# Minibinder design against a bacterial phage P1-related protein

Target, phage P1-related protein: MSHPEWLPELFPVNPWRHDTYEALYHLFERDFKASQPVYEGQTVWFFPETEDGKEKIFWHLTSRGDKEAGDRLPDFRRSERLPWTRPMLDHPEKPEVLAWDHEEGDGTVKTYVWLENYDFVVIMKKYPDGRRRLITSFWVEYGNTKRKLRKKYDRRI

Starting binder: QRRLTLAENLARNAQRFKAIAANASGFPDEDFDQFSSAEEFFRSLQRNYRDNAQSAIEDGEPVDDFERRFDRYLRRIEEKIEEKRRRQQ

Predicted starting complex, target first:
């Protein structure tokens, strides 16, 4: 798998076994709970609300659909890249990374950290005091989404 | 009862994938925010299905539970598309 040397290998999610979510959760605990990321000198946090004993953000980072709607499904591409999220937040200055703030249509400010040539993005909400809240990360499939991200980058603040 | 192959599962869902893609303007699903077009969402959805089905087959697990959840997900998306279409009339 081609990726920058400063990123770990993809996490083994295939085949997806009954213990794969627990293994991913130990990684999530290591990277986000045991030591909070620091971005631009401020901690990166997430809402503490849980579902099935794990934070809802954890399910969002690894899955599609919704447990309460009865349609939660593993997302292999997000999940295998979970180990990349913390290093990307720790090293936004790397040449492979585009990192920027953008004012959204509703007036909120989001921070984007994008591996443009490796198709992965981390998105955070930026608060007035500079703290960031982790919102999502996902594999950027080709086409219109890349153009949308590039347009936001061109309008960066 | 015979388990469906990956190819048979894909064929069963092909009409539904086409219908979703043809009608996919303005998806309300929370996962949709990561996609800028119906075509991107459809490709992502097809890949997600393939990954899950392949994994179940390789691990020797029945695909029935995965297929029920996937079918429910598609139905929820179809319902939201139809809701939006009615509001635009």
């Amino acid at each position: 798998m081609s990726h920058p040397e400063w990123l770990p290998e993809l996490f083994p999610v295939n085949p997806w076994r009954h213990d794969t979510y627990e293994a991913l959760y130990h990684l999530f605990e290591r990277d986000f709970k045991a030591s909070q990321p620091v971005y631009e000198g401020q901690t990166v946090w997430f809402f503490p609300e849980t579902e099935d004993g794990k934070e809802k953000i954890f399910w969002h980072l690894t899955s599609r659909g919704d447990k309460e709607a009865g349609d939660r499904l593993p997302d292999f591409r997000r999940s295998e890249r979970l180990p990349w999220t913390r290093p990307m937040l720790d090293h936004p200055e790397k040449p492979e990374v585009l990192a920027w703030d953008h004012e959204e249509g509703d007036g909120t400010v989001k921070t984007y950290v994008w591996l443009e040539n490796y198709d992965f993005v981390v998105i955070m909400k930026k608060y007035p005091d500079g703290r960031r809240r982790l919102i999502t990360s996902f594999w950027v499939e080709y086409g219109n989404t890349k153009r949308k991200l590039r347009k936001k980058y061109d309008r960066r603040i | 009862q015979r388990r469906l192959t990956l190819a048979e599962n894909l064929a069963r869902n092909a009409q539904r994938f086409k219908a979703i893609a043809a009608n996919a303007s303005g998806f309300p699903d929370e996962d949709f925010d990561q996609f800028s077009s119906a075509e991107e969402f459809f490709r992502s959805l097809q890949r997600n299905y393939r990954d899950n089905a392949q994994s179940a087959i390789e691990d020797g697990e029945p695909v029935d539970d995965f297929e029920r959840r996937f079918d429910r997900y598609l139905r929820r998306i179809e319902e939201k598309i139809e809701e939006k279409r009615r509001r635009q009339q």

All structures and binding effects described here are computed, not measured.

## The end of helix 2

The first design changes the binder from F to Y at position 35, S to P at 55, E to I at 58 and D to N at 59. S55 hydrogen-bonds to the target's W16 backbone and rests on its F76, D59 lies against target P15, and the other two only graze the target. After these changes, the binder is predicted to show a large loss in affinity relative to the starting sequence, which remains the incumbent. No reliable complex emerges. Proline may distort helix 2, but its effect is not isolated.

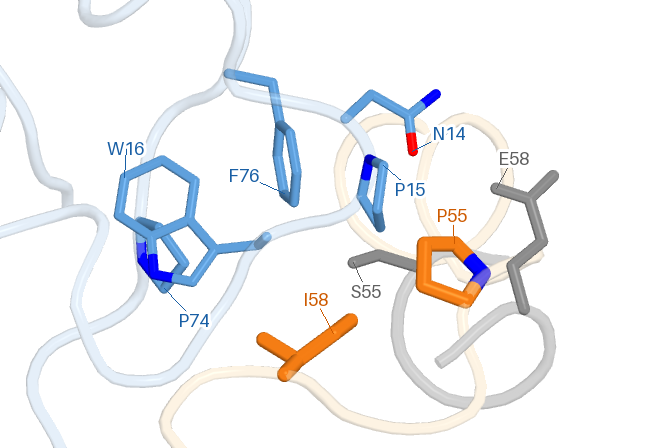
S to P at 55 and E to I at 58 near target N14, P15, W16 and F76, with old side chains gray, new ones orange and target residues blue. Throughout, dashed lines are the polar contacts of just the one model drawn; the text goes by what most predictions agree on, which may be fewer bonds.

Next, D to G at position 59 removes the side chain touching target P15. The change has essentially no effect on predicted binding and is dropped. The G59 backbone hydrogen-bonds to target R17, while binder D31 loses its salt bridge to target R78. The aspartate appears dispensable.

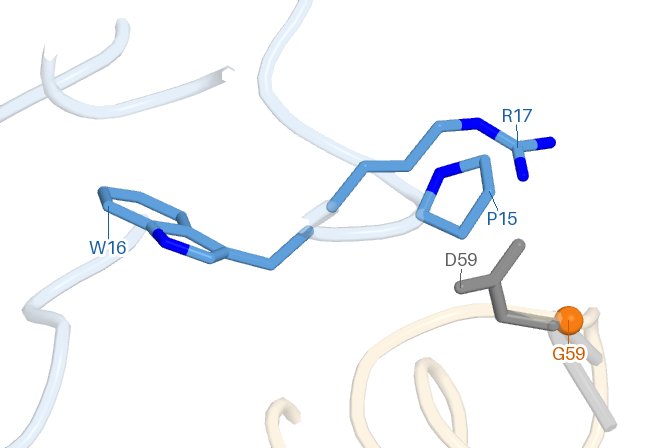
D to G at 59 near target P15, W16 and R17.

L to F at position 45 and E to M at 58 replace residues that brush target R64 and N14, respectively. Predicted affinity is about level, and neither is kept. F45 stays peripheral and M58 reaches target P15, a gain perhaps offset by lost contacts with target L73, P74 and R78.

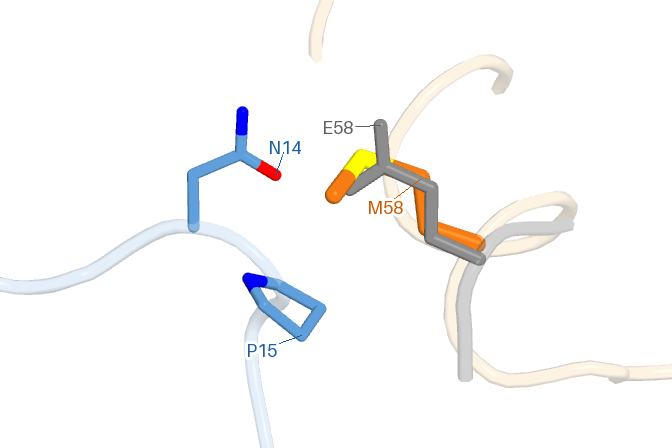
E to M at 58 near target N14 and P15.

## The binder loop and helix 2

S to G at position 36 alters a loop residue lying against target N144. The binder is predicted to gain affinity, and this design becomes the incumbent. The G36 backbone hydrogen-bonds to target T145, while binder S37 and E40 add bonds to target N144 and the G143 backbone. Glycine's flexibility may let the loop settle against the start of this target helix.

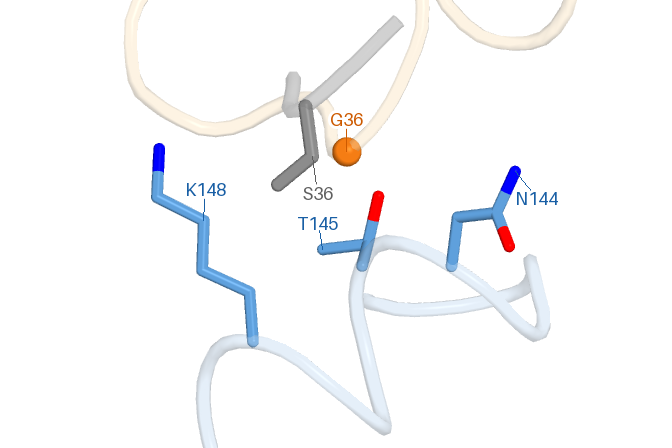
S to G at 36 near target N144, T145 and K148.

G to Y at position 36 accompanies N to W at 48. G36 bonds to target T145, and N48 touches target R64. Together the changes impair predicted binding and are discarded. Y36 bonds to the target's W139 backbone and W48 contacts its R64, L73 and P74, but the loop loses bonds to target N144 and K148. The added bulk may shift the binder unfavorably.

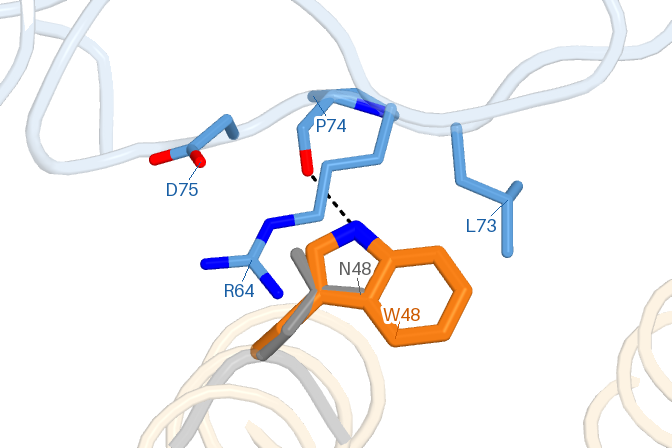
N to W at 48 near target R64, L73 and P74.

The next design carries R to L at position 43, which rests on target Y142, and D to L at 59, which now lacks a steady contact. Predicted affinity rises, and both enter the incumbent. L43 stays on Y142, L59 covers target P15 and R17, and binder S55 and E58 also meet P15. Leucine plausibly suits the proline ring and the arginine's nonpolar stem, although the two changes are not separated here.

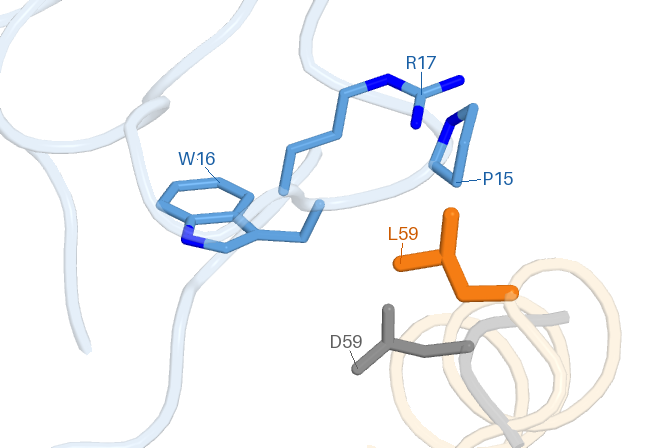
D to L at 59 near target P15, W16 and R17.

## Helix 3 and the binder loop

I to L at position 77 alters a helix 3 residue with no stable target contact. The binder is expected to roughly match the incumbent in affinity, and the change is dropped. L77 also stays off the target, consistent with a conservative swap outside the interface.

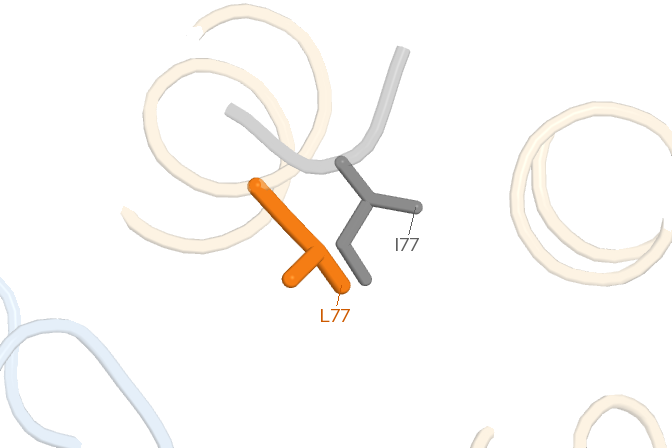
I to L at 77, with no target residue close enough to draw.

Another design combines G to H at position 36, S to Q at 37, S to I at 55 and R to W at 69. The old residues hydrogen-bond to target T145, N144, W16 and R72, respectively. These changes severely impair predicted binding and are rejected. No dependable pose is found. Enlarging several hydrogen-bonding residues together may prevent a close fit, but no single cause is identifiable.

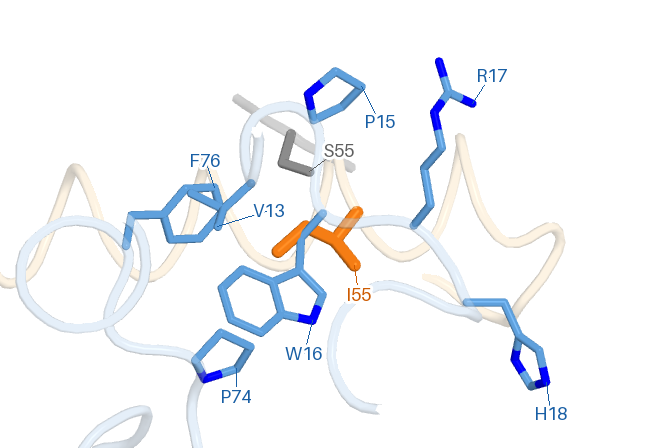
S to I at 55, laid onto the incumbent's pose, near target P15, W16, R17 and F76.

G to Y at position 36 returns, now with E to D at 58. The old residues contact target T145 and P15, respectively. Predicted affinity is about unchanged, so the incumbent stands. D58 disengages, while Y36 meets target F138 and W139, and binder F35 meets target I123 and F138. These contacts may compensate for lost loop bonds. Tyrosine's tolerance here suggests that W48 contributed to the earlier decline.

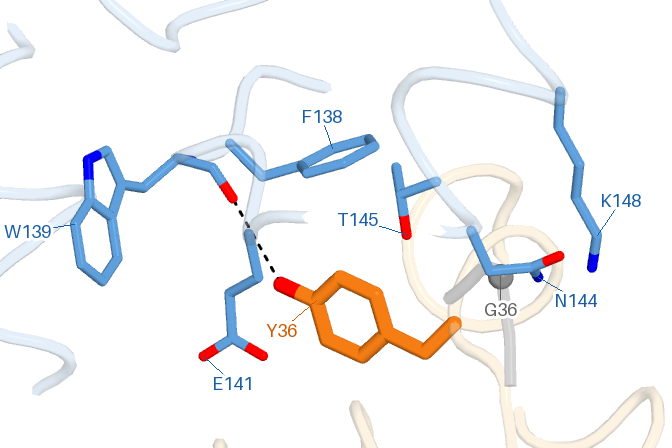
G to Y at 36 near target F138, W139 and T145.

## Contacts along helices 2 and 3

The next changes are Q to G at position 34, S to A at 55, E to D at 58 and L to D at 59. Q34 rests on target F138, and the other three cluster around target P15. The binder is predicted to show a large loss in affinity, and none is retained. A55 still touches target F76 but cannot form the side-chain bond to W16, and the other new residues make little or no contact. Weakening both ends of the interface probably explains the result.

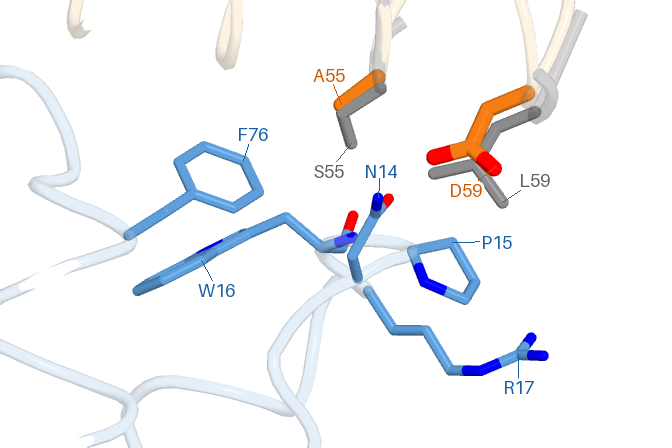
S to A at 55 and L to D at 59 near target P15, W16, R17 and F76.

L to F at position 43 replaces the leucine on target Y142. It has little effect on modelled binding and is not adopted. F43 touches the same tyrosine, so an aromatic ring seems to add nothing.

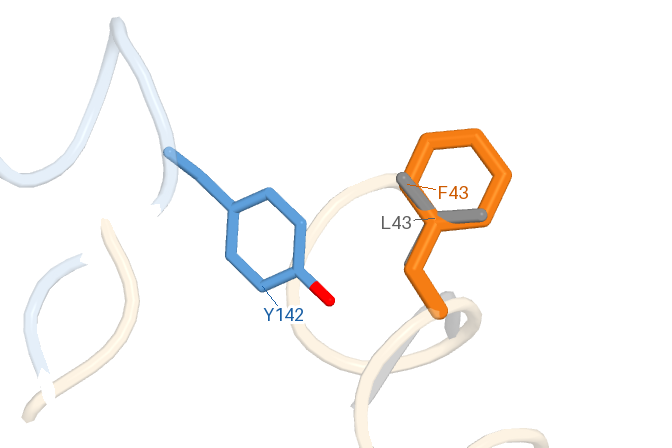
L to F at 43 beside target Y142.

A further design has R to M at position 47, D to E at 51, L to F at 59 and R to E at 69. On the target, R47 forms a salt bridge with E141 and touches R77, W139 and Y142, while D51 pairs with R77 and rests on F76. L59 covers target P15 and R17, and R69 contacts target D71 and R72. Predicted affinity falls sharply, and the incumbent stays. E51 and F59 preserve their contacts, but M47 retains only W139 and E69 merely skims target L73. Losing two arginines near acidic target residues is a likely cause.

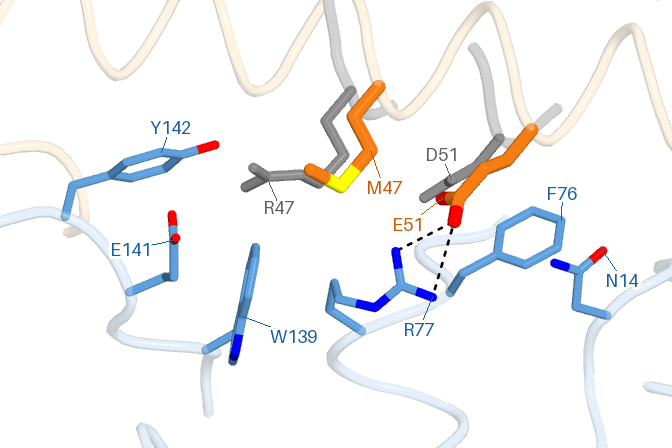
R to M at 47 and D to E at 51 near target F76, R77, W139 and E141.

R to Y at position 72 replaces a residue salt-bridged to target D71. The binder is predicted to lose affinity, and the arginine is kept. Y72 rests on target A69 instead, which apparently cannot make up for the charge pair.

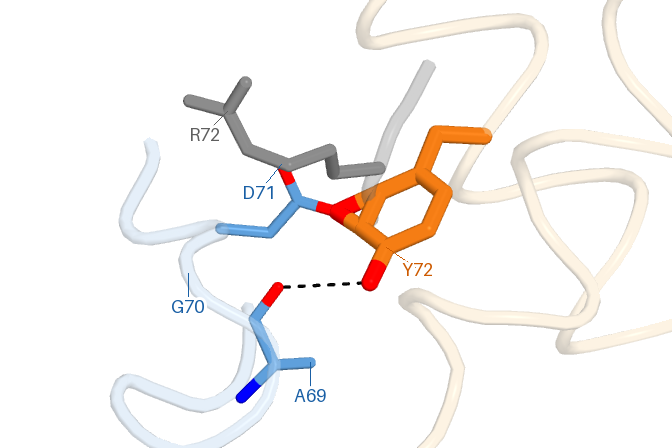
R to Y at 72 near target A69, G70 and D71.

L to R at position 43, on target Y142, is paired with D to E at 51, on target F76 and R77. Predicted binding is essentially unaffected, and neither is carried forward. Both residues keep their partners. The tolerated return of arginine suggests that L59 supplied most of the earlier gain.

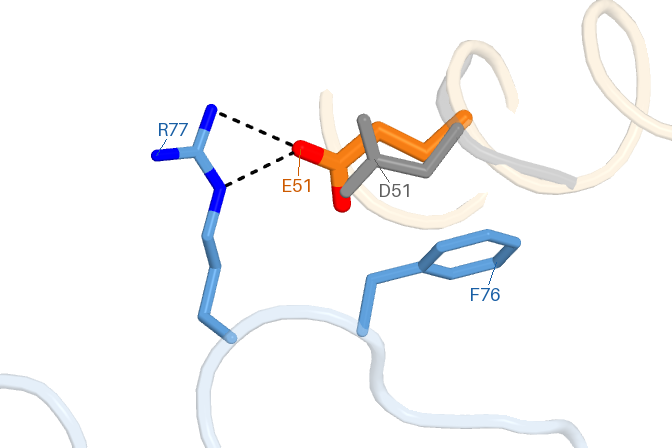
D to E at 51 near target F76 and R77.

Another design combines A to I at position 24, D to E at 51, Y to F at 73 and K to R at 80. D51 contacts target F76 and R77, Y73 lies on target R64, G65 and L73, and the other two have no steady contact. Predicted affinity improves, and all four enter the incumbent. Each position keeps its partners or remains off the target, so the contacts do not explain the gain.

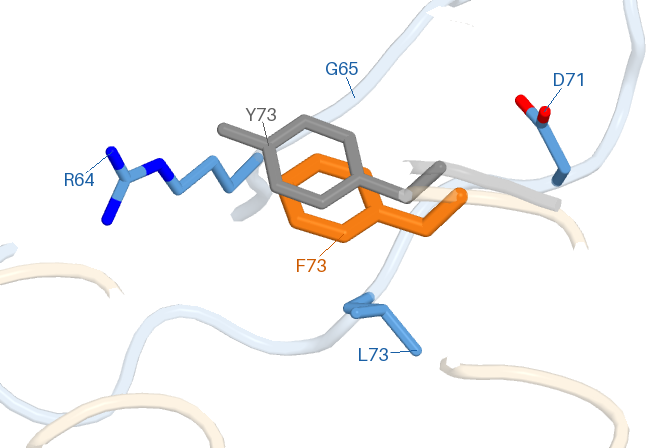
Y to F at 73 near target R64, G65, D71 and L73.

## What the predictions favor

This last incumbent is the best design, with a confidently modelled interface and much stronger predicted binding than the start.

Its sequence is: QRRLTLAENLARNAQRFKAIAANISGFPDEDFDQFGSAEEFFLSLQRNYRENAQSAIELGEPVDDFERRFDRFLRRIEERIEEKRRRQQ

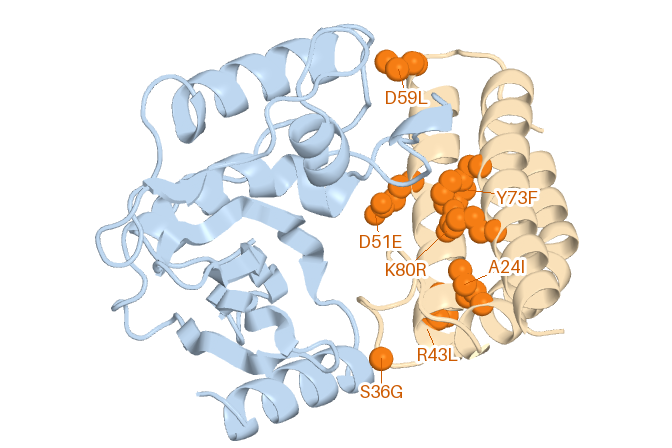
The whole complex, with the target pale blue, the binder pale orange and side chains that differ from the start as orange spheres.

In the binder loop, the predictions favor glycine at 36, which bonds to target T145 while binder E40 caps the same target helix. Tyrosine at 36 can be tolerated.

Along helix 2, they favor arginine at 47 facing target E141, either acidic residue at 51 facing target R77, and asparagines at 48 and 52 bonding to the target's P74 backbone. Serine at 55 bonds to the target's W16 backbone, and leucine suits position 59 against target P15 and R17. Position 43 accepts arginine, leucine or phenylalanine.

On helix 3, they favor arginine at 72 near target D71 and an aromatic ring at 73 against target R64, G65 and L73.

The predictions argue against tyrosine at 72, and against replacing S55, R47 or R69 or placing tryptophan at 48, although the evidence for these last four comes only from combined changes.